A helical minibinder against a RelE/ParE family toxin

The binder covers a stretch of beta sheet, a neighbouring loop and the start of a helix on its target, a type II toxin-antitoxin system RelE/ParE family toxin from Weeksellaceae. This surface mixes exposed hydrophobic side chains with polar and charged ones.

The target sequence is: MEVLLSSIAKNDIRLLMRVFKAEKERKDKYFLDKLKDTVQQIVKDSMQIGIKNKEMQVIKIENLPVTIHYIFEDNNHLLITAVFKE

The starting binder, 81 residues long, is: SEEEELKKLKKITKKLIKKIKDKEPDPEDKKEIKQIILDNWDFLEGLKSKSPKGSQAYYYAQFAIRIGEQFGEGFKEEAQQ

Here is the predicted structure of the unmutated complex.
Amino acid sequence: MEVLLSSIAKNDIRLLMRVFKAEKERKDKYFLDKLKDTVQQIVKDSMQIGIKNKEMQVIKIENLPVTIHYIFEDNNHLLITAVFKE
Amino acid sequence: SEEEELKKLKKITKKLIKKIKDKEPDPEDKKEIKQIILDNWDFLEGLKSKSPKGSQAYYYAQFAIRIGEQFGEGFKEEAQQ
Repeated sequence: MEVLLSSIAKNDIRLLMRVFKAEKERKDKYFLDKLKDTVQQIVKDSMQIGIKNKEMQVIKIENLPVTIHYIFEDNNHLLITAVFKE
Repeated sequence: SEEEELKKLKKITKKLIKKIKDKEPDPEDKKEIKQIILDNWDFLEGLKSKSPKGSQAYYYAQFAIRIGEQFGEGFKEEAQQ
């Protein structure tokens, strides 16, 4: 499974890294670690159930007011479309 | 119908995804993004406005509009004419 970040999501992540660092030292690293964990969970779940839903989906990052929007483009590609702070 | 609107919306959004998927869109891609958004603005804005938050139509319309806002410089001014 290849994970791709849209240019929108890349910019979302870059902005949120700056926002969280300004809030608290090392919160940007915590955010990045939780983002990676959540994306890995999406991939793991897709491997267990299979990819039957190619519509846009949303998942909340644990312990952060952040959601990840994503699409499975096909059986081998996951596209992250956005990363929103609530 | 709602199904046909969502199918059209997904087609528009997939065209936009090709421009932003792997790298920052170049100036030619930005012009194409702007044109795609202008050609479909009433449809995109209308669907986002009328669709429930959390629906597929809302999410796809939101994403398409965000692509236009970030890369289709000036499209809102032209779309209002």

Every verdict on binding here comes from a predicted score, and the structures too are computed rather than measured.

The binder's third helix lies across target Met56, Thr81, Phe84 and Ile8, while its first helix and the following loop run from target Glu55 past Glu73 to Ser7. Each step makes substitutions in the incumbent, the best design so far, and is judged against it.

Step 1 makes I17H and Q62T. Binder Ile17 rests on target Leu79, and binder Gln62 on target Phe84. The variant scores far below the incumbent and cannot be placed reliably on the target. A more polar residue at 17 or a shorter one at 62 could spoil the packing, but the two cannot be separated.

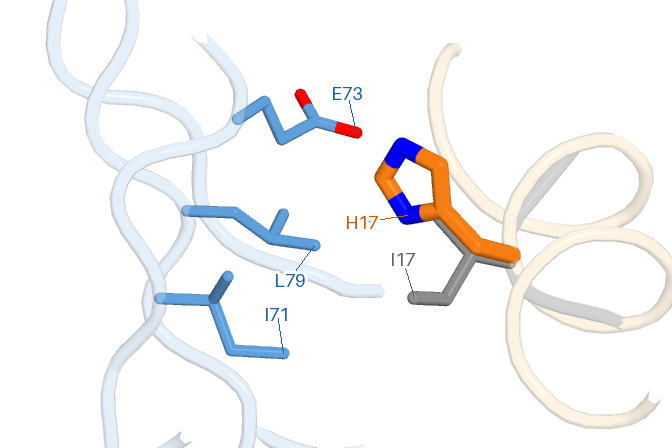
I17H laid onto the earlier pose near target Ile71, Glu73 and Leu79, with the old side chain gray, the new one orange and target residues blue. Dashes in these pictures mark polar contacts in a single prediction; a bond that most other predictions lack is treated as absent in the text.

Step 2 combines Q62H with R66K. Both original residues lean on target Phe84, and binder Arg66 also forms a salt bridge with target Asp12. The predicted effect is negative, and the binding pose becomes uncertain. Lysine keeps the charge, so if position 66 is responsible, arginine's reach or flat guanidinium group probably matters.

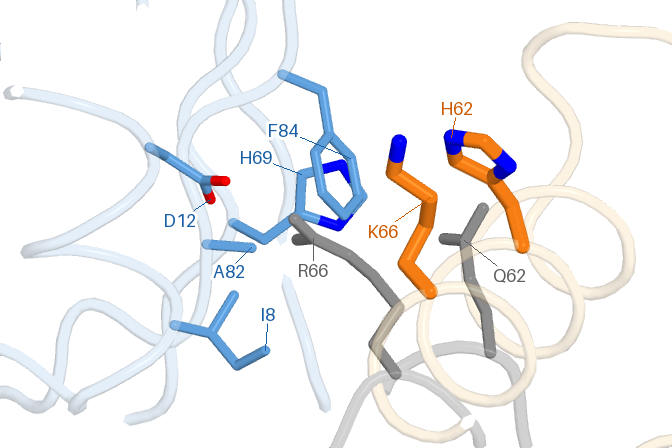
R66K and Q62H with target Ile8, Asp12, His69, Ala82 and Phe84.

In step 3, I20H changes a residue whose backbone hydrogen-bonds to target Ser7, and F71S removes a ring lying against target Ser7 and Ile8. The pair is predicted to be harmless but no improvement, so the incumbent stays. Binder His20 keeps the backbone bonds and reaches target Ile8, while Ser71 makes no lasting contact. Either the ring is dispensable or new contacts offset its loss.

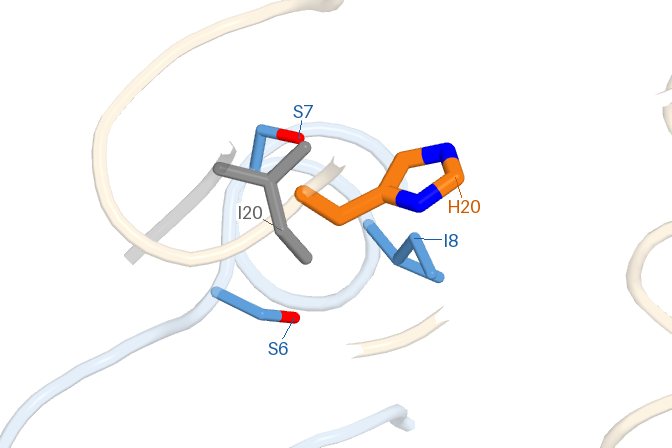
I20H beside target Ser6, Ser7 and Ile8.

Step 4 tries I20K at the same contact with target Ser7, along with R66Y at the contact with target Asp12 and Phe84. The modelled interaction gets much weaker, leaving no trustworthy pose. Tyrosine cannot form the salt bridge, which is a plausible cause, though the lysine may contribute.

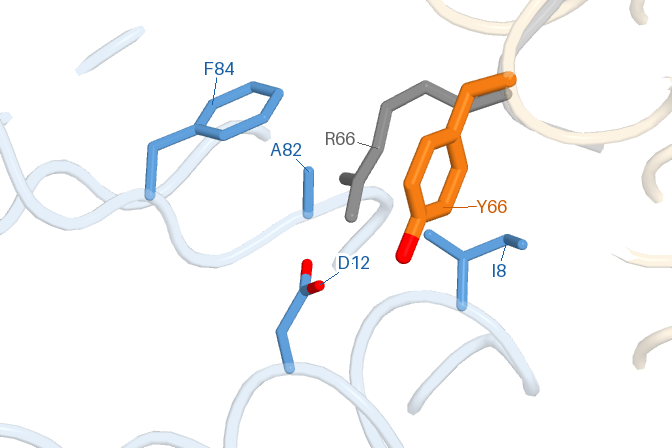
R66Y laid onto the earlier pose, with target Ile8, Asp12, Ala82 and Phe84.

Step 5 brings K10L and F71R. Binder Lys10 pairs with target Glu55, and binder Phe71 covers target Ser7 and Ile8. By the score this variant is far inferior, and its placement is unresolved. Since serine was tolerated at 71, I suspect the lost salt bridge or a charge beside target Ile8 more than the missing ring.

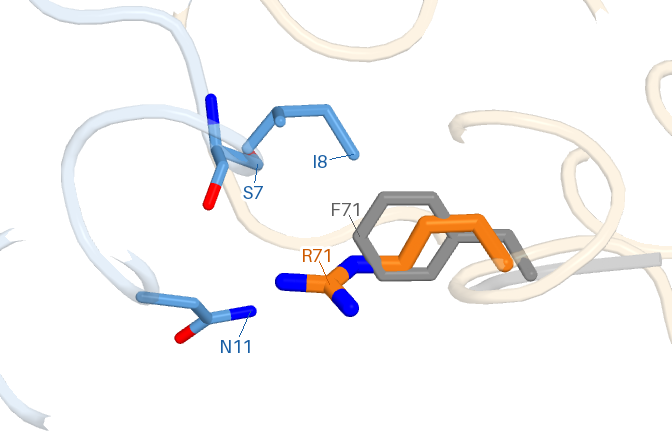
F71R laid onto the earlier pose, with target Ser7, Ile8 and Asn11.

Step 6 makes E24S and Q56Y. Binder Glu24 only grazes target Ser7 and Asn11, whereas Gln56 lies against target Glu55 and Met56 and hydrogen-bonds to the latter's backbone. The result scores below the incumbent. The binder shifts, with Tyr56 settling on target Val58 and Ser24 just brushing target Ser7. The ring's packing may be a poor exchange for glutamine's hydrogen bond.

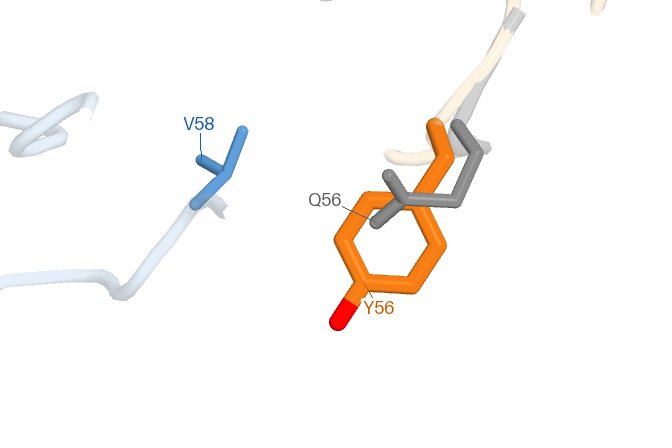
Q56Y near target Val58, with the old binder laid onto the new pose.

Step 7 pairs K23E with G74Q. The backbone of binder Lys23 bonds to target Ser7, and Gly74 has no stable partner. Together they are predicted to be harmful. Binder Glu23 loses that bond, Gln74 stays unengaged, and binder Gln56 loses its bond to target Met56. Altered seating may be the cost, and either substitution could cause it.

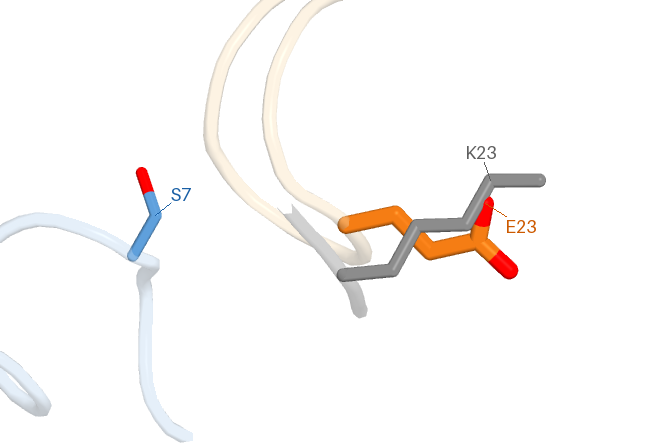
K23E next to target Ser7.

Step 8 introduces Q62E and Q70V, replacing one glutamine that touches target Phe84 and another that touches target Ile8 and Asn11. The modelled interaction gets weaker, and no dependable pose emerges. A carboxylate at 62 might be repelled by nearby target Glu86, while valine at 70 gives up both length and polarity.

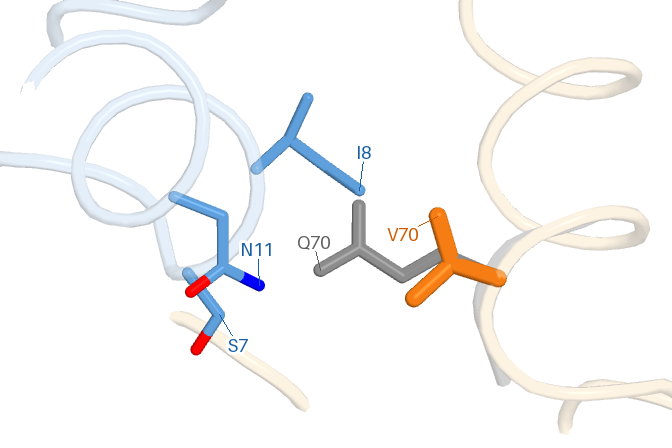
Q70V laid onto the earlier pose, with target Ser7, Ile8 and Asn11.

In step 9 the substitutions are P25I, at a loop residue that skims target Ser7, and F71L, at the ring over target Ser7 and Ile8. The variant scores about level with the incumbent and is not kept. Binder Leu71 hardly reaches target Ile8, but Ile25 now sits against both target residues. As in step 3, another side chain may be covering for the ring.

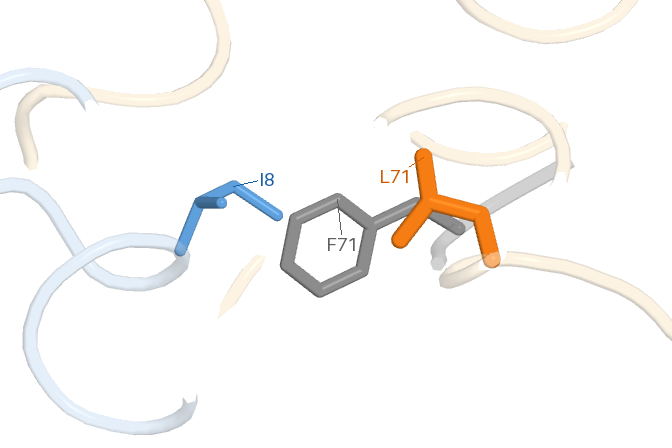
F71L near target Ile8, with the old binder laid onto the new pose.

Step 10 makes I17R and I20T, at the isoleucines that meet target Leu79 and Ser7 respectively. Their predicted effect is negative. Binder Arg17 keeps its contact and adds a salt bridge to target Glu73, but binder residues 20 and 23 both lose their backbone bonds to target Ser7. The new ion pair apparently does not make up for the losses.

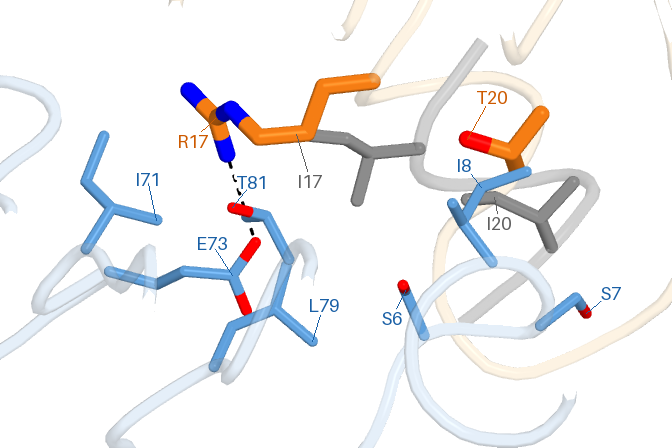
I17R and I20T among target Ser6, Ser7, Ile8, Ile71, Glu73, Leu79 and Thr81.

Step 11 changes two neighbours with Q62R and F63L. Binder Gln62 touches target Phe84, and Phe63 spans target Ile8, Met56 and Thr81. This design scores above the incumbent and replaces it. Binder Arg62 stays on the phenylalanine and gains a salt bridge to target Glu86. Leu63 retains target Met56 and Thr81, while binder Ile20 picks up target Ile8. Arginine seems suited to an aromatic ring with an acid beside it, although a better fit of leucine could matter as much.

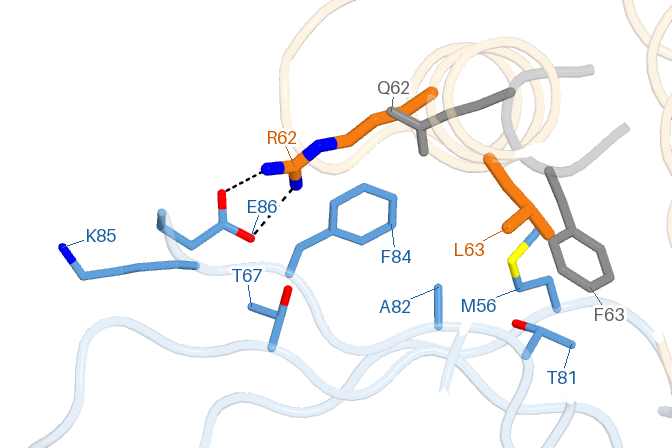
F63L and Q62R with target Met56, Thr67, Thr81, Ala82, Phe84, Lys85 and Glu86.

Step 12 applies K14R and R62L to this new incumbent, in which binder Lys14 pairs with target Glu55 and Arg62 engages target Phe84 and Glu86. The variant is inferior by the score. Binder Arg14 keeps the salt bridge and adds a bond to the backbone of target Lys54, but Leu62 holds neither former partner. Hydrophobicity alone appears insufficient at 62.

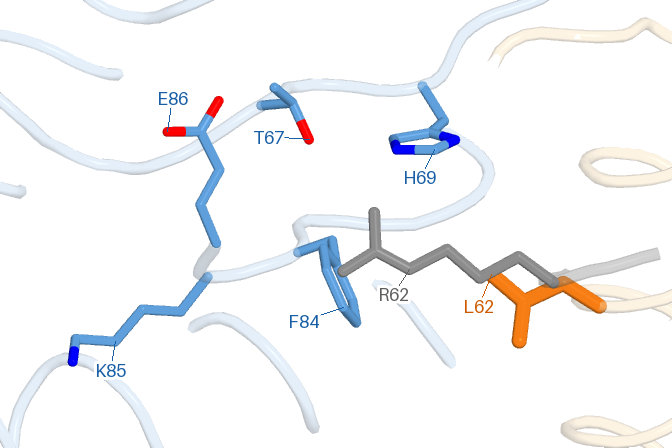
R62L with target Thr67, His69, Phe84, Lys85 and Glu86.

Step 13 makes D22G and K23E in the loop. In the incumbent, binder Asp22 has no persistent contact and Lys23 only brushes target Ser7. The pair is predicted to be helpful and is carried forward. Both new residues remain marginal to the interface, but binder Ile20 gains packing against target Ser6, and Lys21 against target Glu73. Glycine may let the end of the first helix settle. K23E also appeared in step 7, so its partner or the background probably makes the difference.

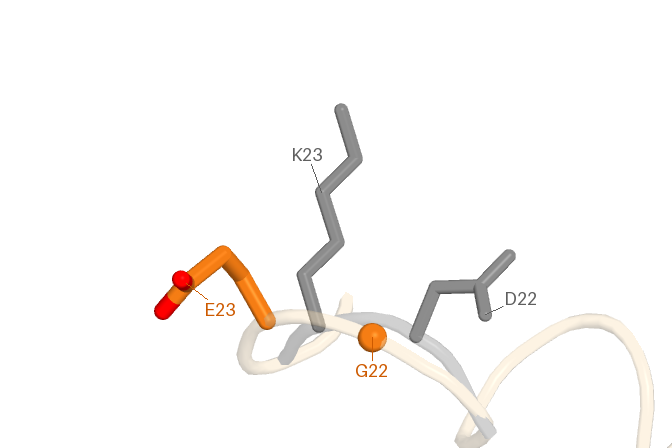
D22G and K23E, with no target residue close enough to be drawn.

Step 14 combines K21L and L63S. Binder Lys21 lies along target Leu79 and Glu73, forming a salt bridge with the latter, and Leu63 sits on target Met56 and Thr81. The predicted effect is strongly negative, with no reliable pose to inspect. Losing an ion pair and making a central hydrophobic contact small and polar are both credible causes.

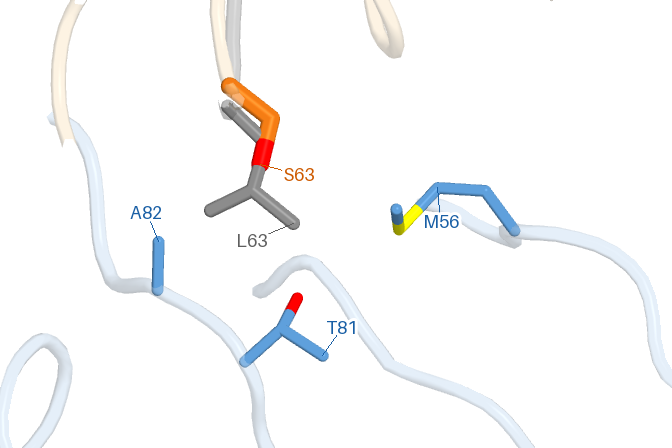
L63S laid onto the earlier pose, with target Met56, Thr81 and Ala82.

Step 15 brings E2K, at a position that does not engage the target, and I67V, at one that touches target Ile8. The modelled interaction gets stronger, and this becomes the incumbent. Binder Val67 still touches target Ile8 and Lys2 remains free, so the contacts do not explain the gain.

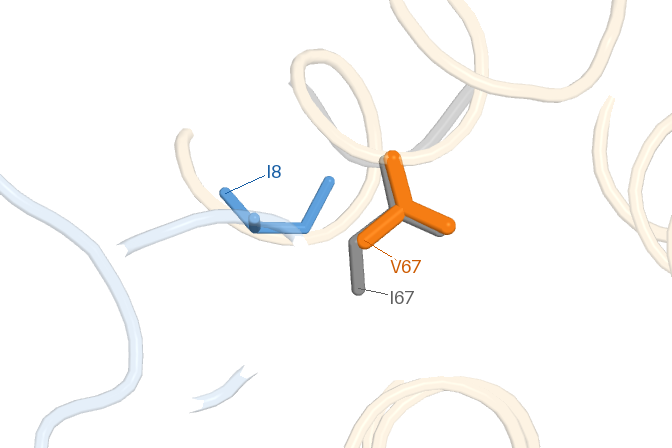
I67V against target Ile8.

Step 16 makes Q56E and L63F. Binder Gln56 hydrogen-bonds to the backbone of target Met56, and Leu63 contacts that methionine and target Thr81. The variant scores far below the incumbent. Binder Phe63 keeps both contacts and adds target Ala82, but Glu56 disengages, and binder Lys10 and Tyr60 lose their polar links to target Glu55. Repulsion between the new glutamate and that target acid is a reasonable inference.

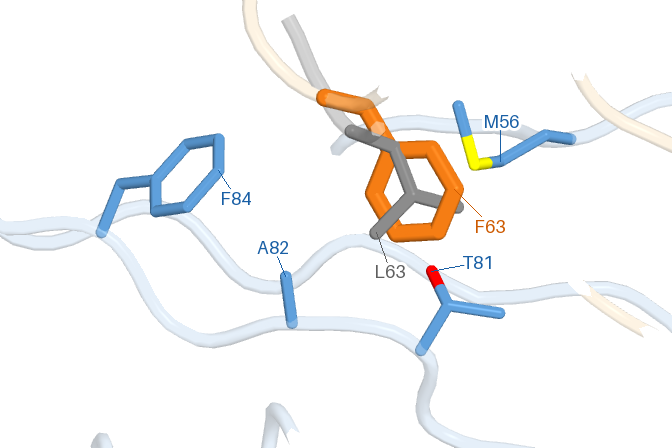
L63F with target Met56, Thr81, Ala82 and Phe84.

Step 17 joins K14R to P25I. Binder Lys14 now has no steady partner, and Pro25 lightly touches target Ser7. The combination is predicted to be harmful. Yet binder Arg14 bonds to target Glu55 and the backbone of target Lys54, Ile25 rests on target Ser7, and binder Glu23 pairs with target Lys10. These added contacts leave the decline unexplained.

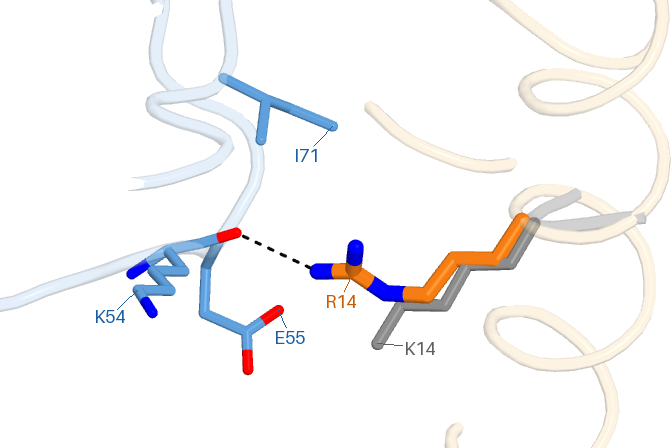
K14R near target Lys54, Glu55 and Ile71.

Step 18 pairs K14R, at the same unengaged lysine, with L63F, at the leucine on target Met56 and Thr81. The modelled interaction gets weaker. Binder Arg14 finds target Glu55 and Phe63 adds target Ala82, while binder Tyr59 leaves target Met56, as it did in step 16. The larger ring may disturb neighbouring packing, though it is never tested alone. The steeper fall in step 16 suggests an extra cost from Q56E.

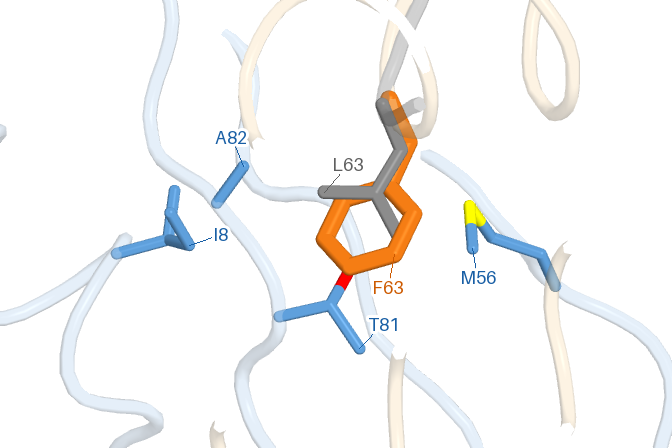
L63F with target Ile8, Met56, Thr81 and Ala82.

The best design is the one from step 15, which carries E2K, D22G, K23E, Q62R, F63L and I67V. It scores far above the starting binder, and its interface is predicted with confidence.

Its sequence is: SKEEELKKLKKITKKLIKKIKGEEPDPEDKKEIKQIILDNWDFLEGLKSKSPKGSQAYYYARLAIRVGEQFGEGFKEEAQQ

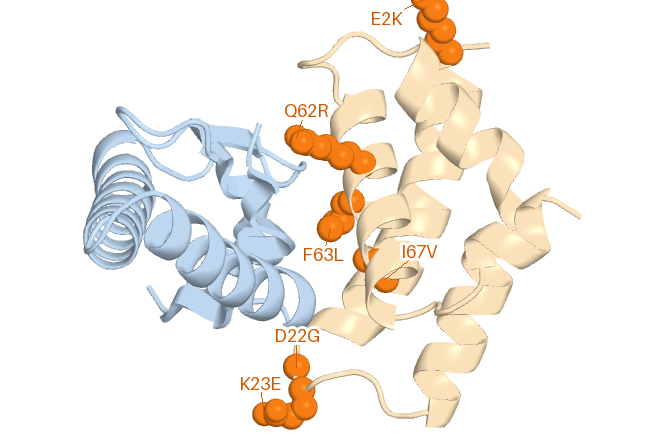
The whole final complex, with the target pale blue, the binder pale orange and the side chains that differ from the start as orange spheres.

Because the substitutions came in pairs, preferences at single positions are inferences. The predictions favor a hydrophobic centre of moderate bulk on the binder's third helix, with leucine at 63 on target Met56 and Thr81 and valine at 67 on target Ile8. Binder Tyr59 and Tyr60, never varied, also cover target Met56. Beside this centre they favor arginines at 62 and 66, which both lie on target Phe84 while reaching target Glu86 and Asp12 respectively. Neutral glutamines supply hydrogen bonds, from 56 to the backbone of target Met56 and from 70 to target Asn11 and Asp12.

On the first helix, the favored design keeps lysines at 10 and 21 opposite target Glu55 and Glu73, and holds the backbone of residue 20 against target Ser7, perhaps helped by glycine at 22. Position 71 tolerates a smaller neutral residue, at least when another side chain reaches target Ile8. The predictions disfavor designs with an acid at 56 or 62, a replacement for either arginine, serine or a restored phenylalanine at 63, or arginine at 14, 17 or 71. Extra contacts alone do not ensure a stronger modelled interaction.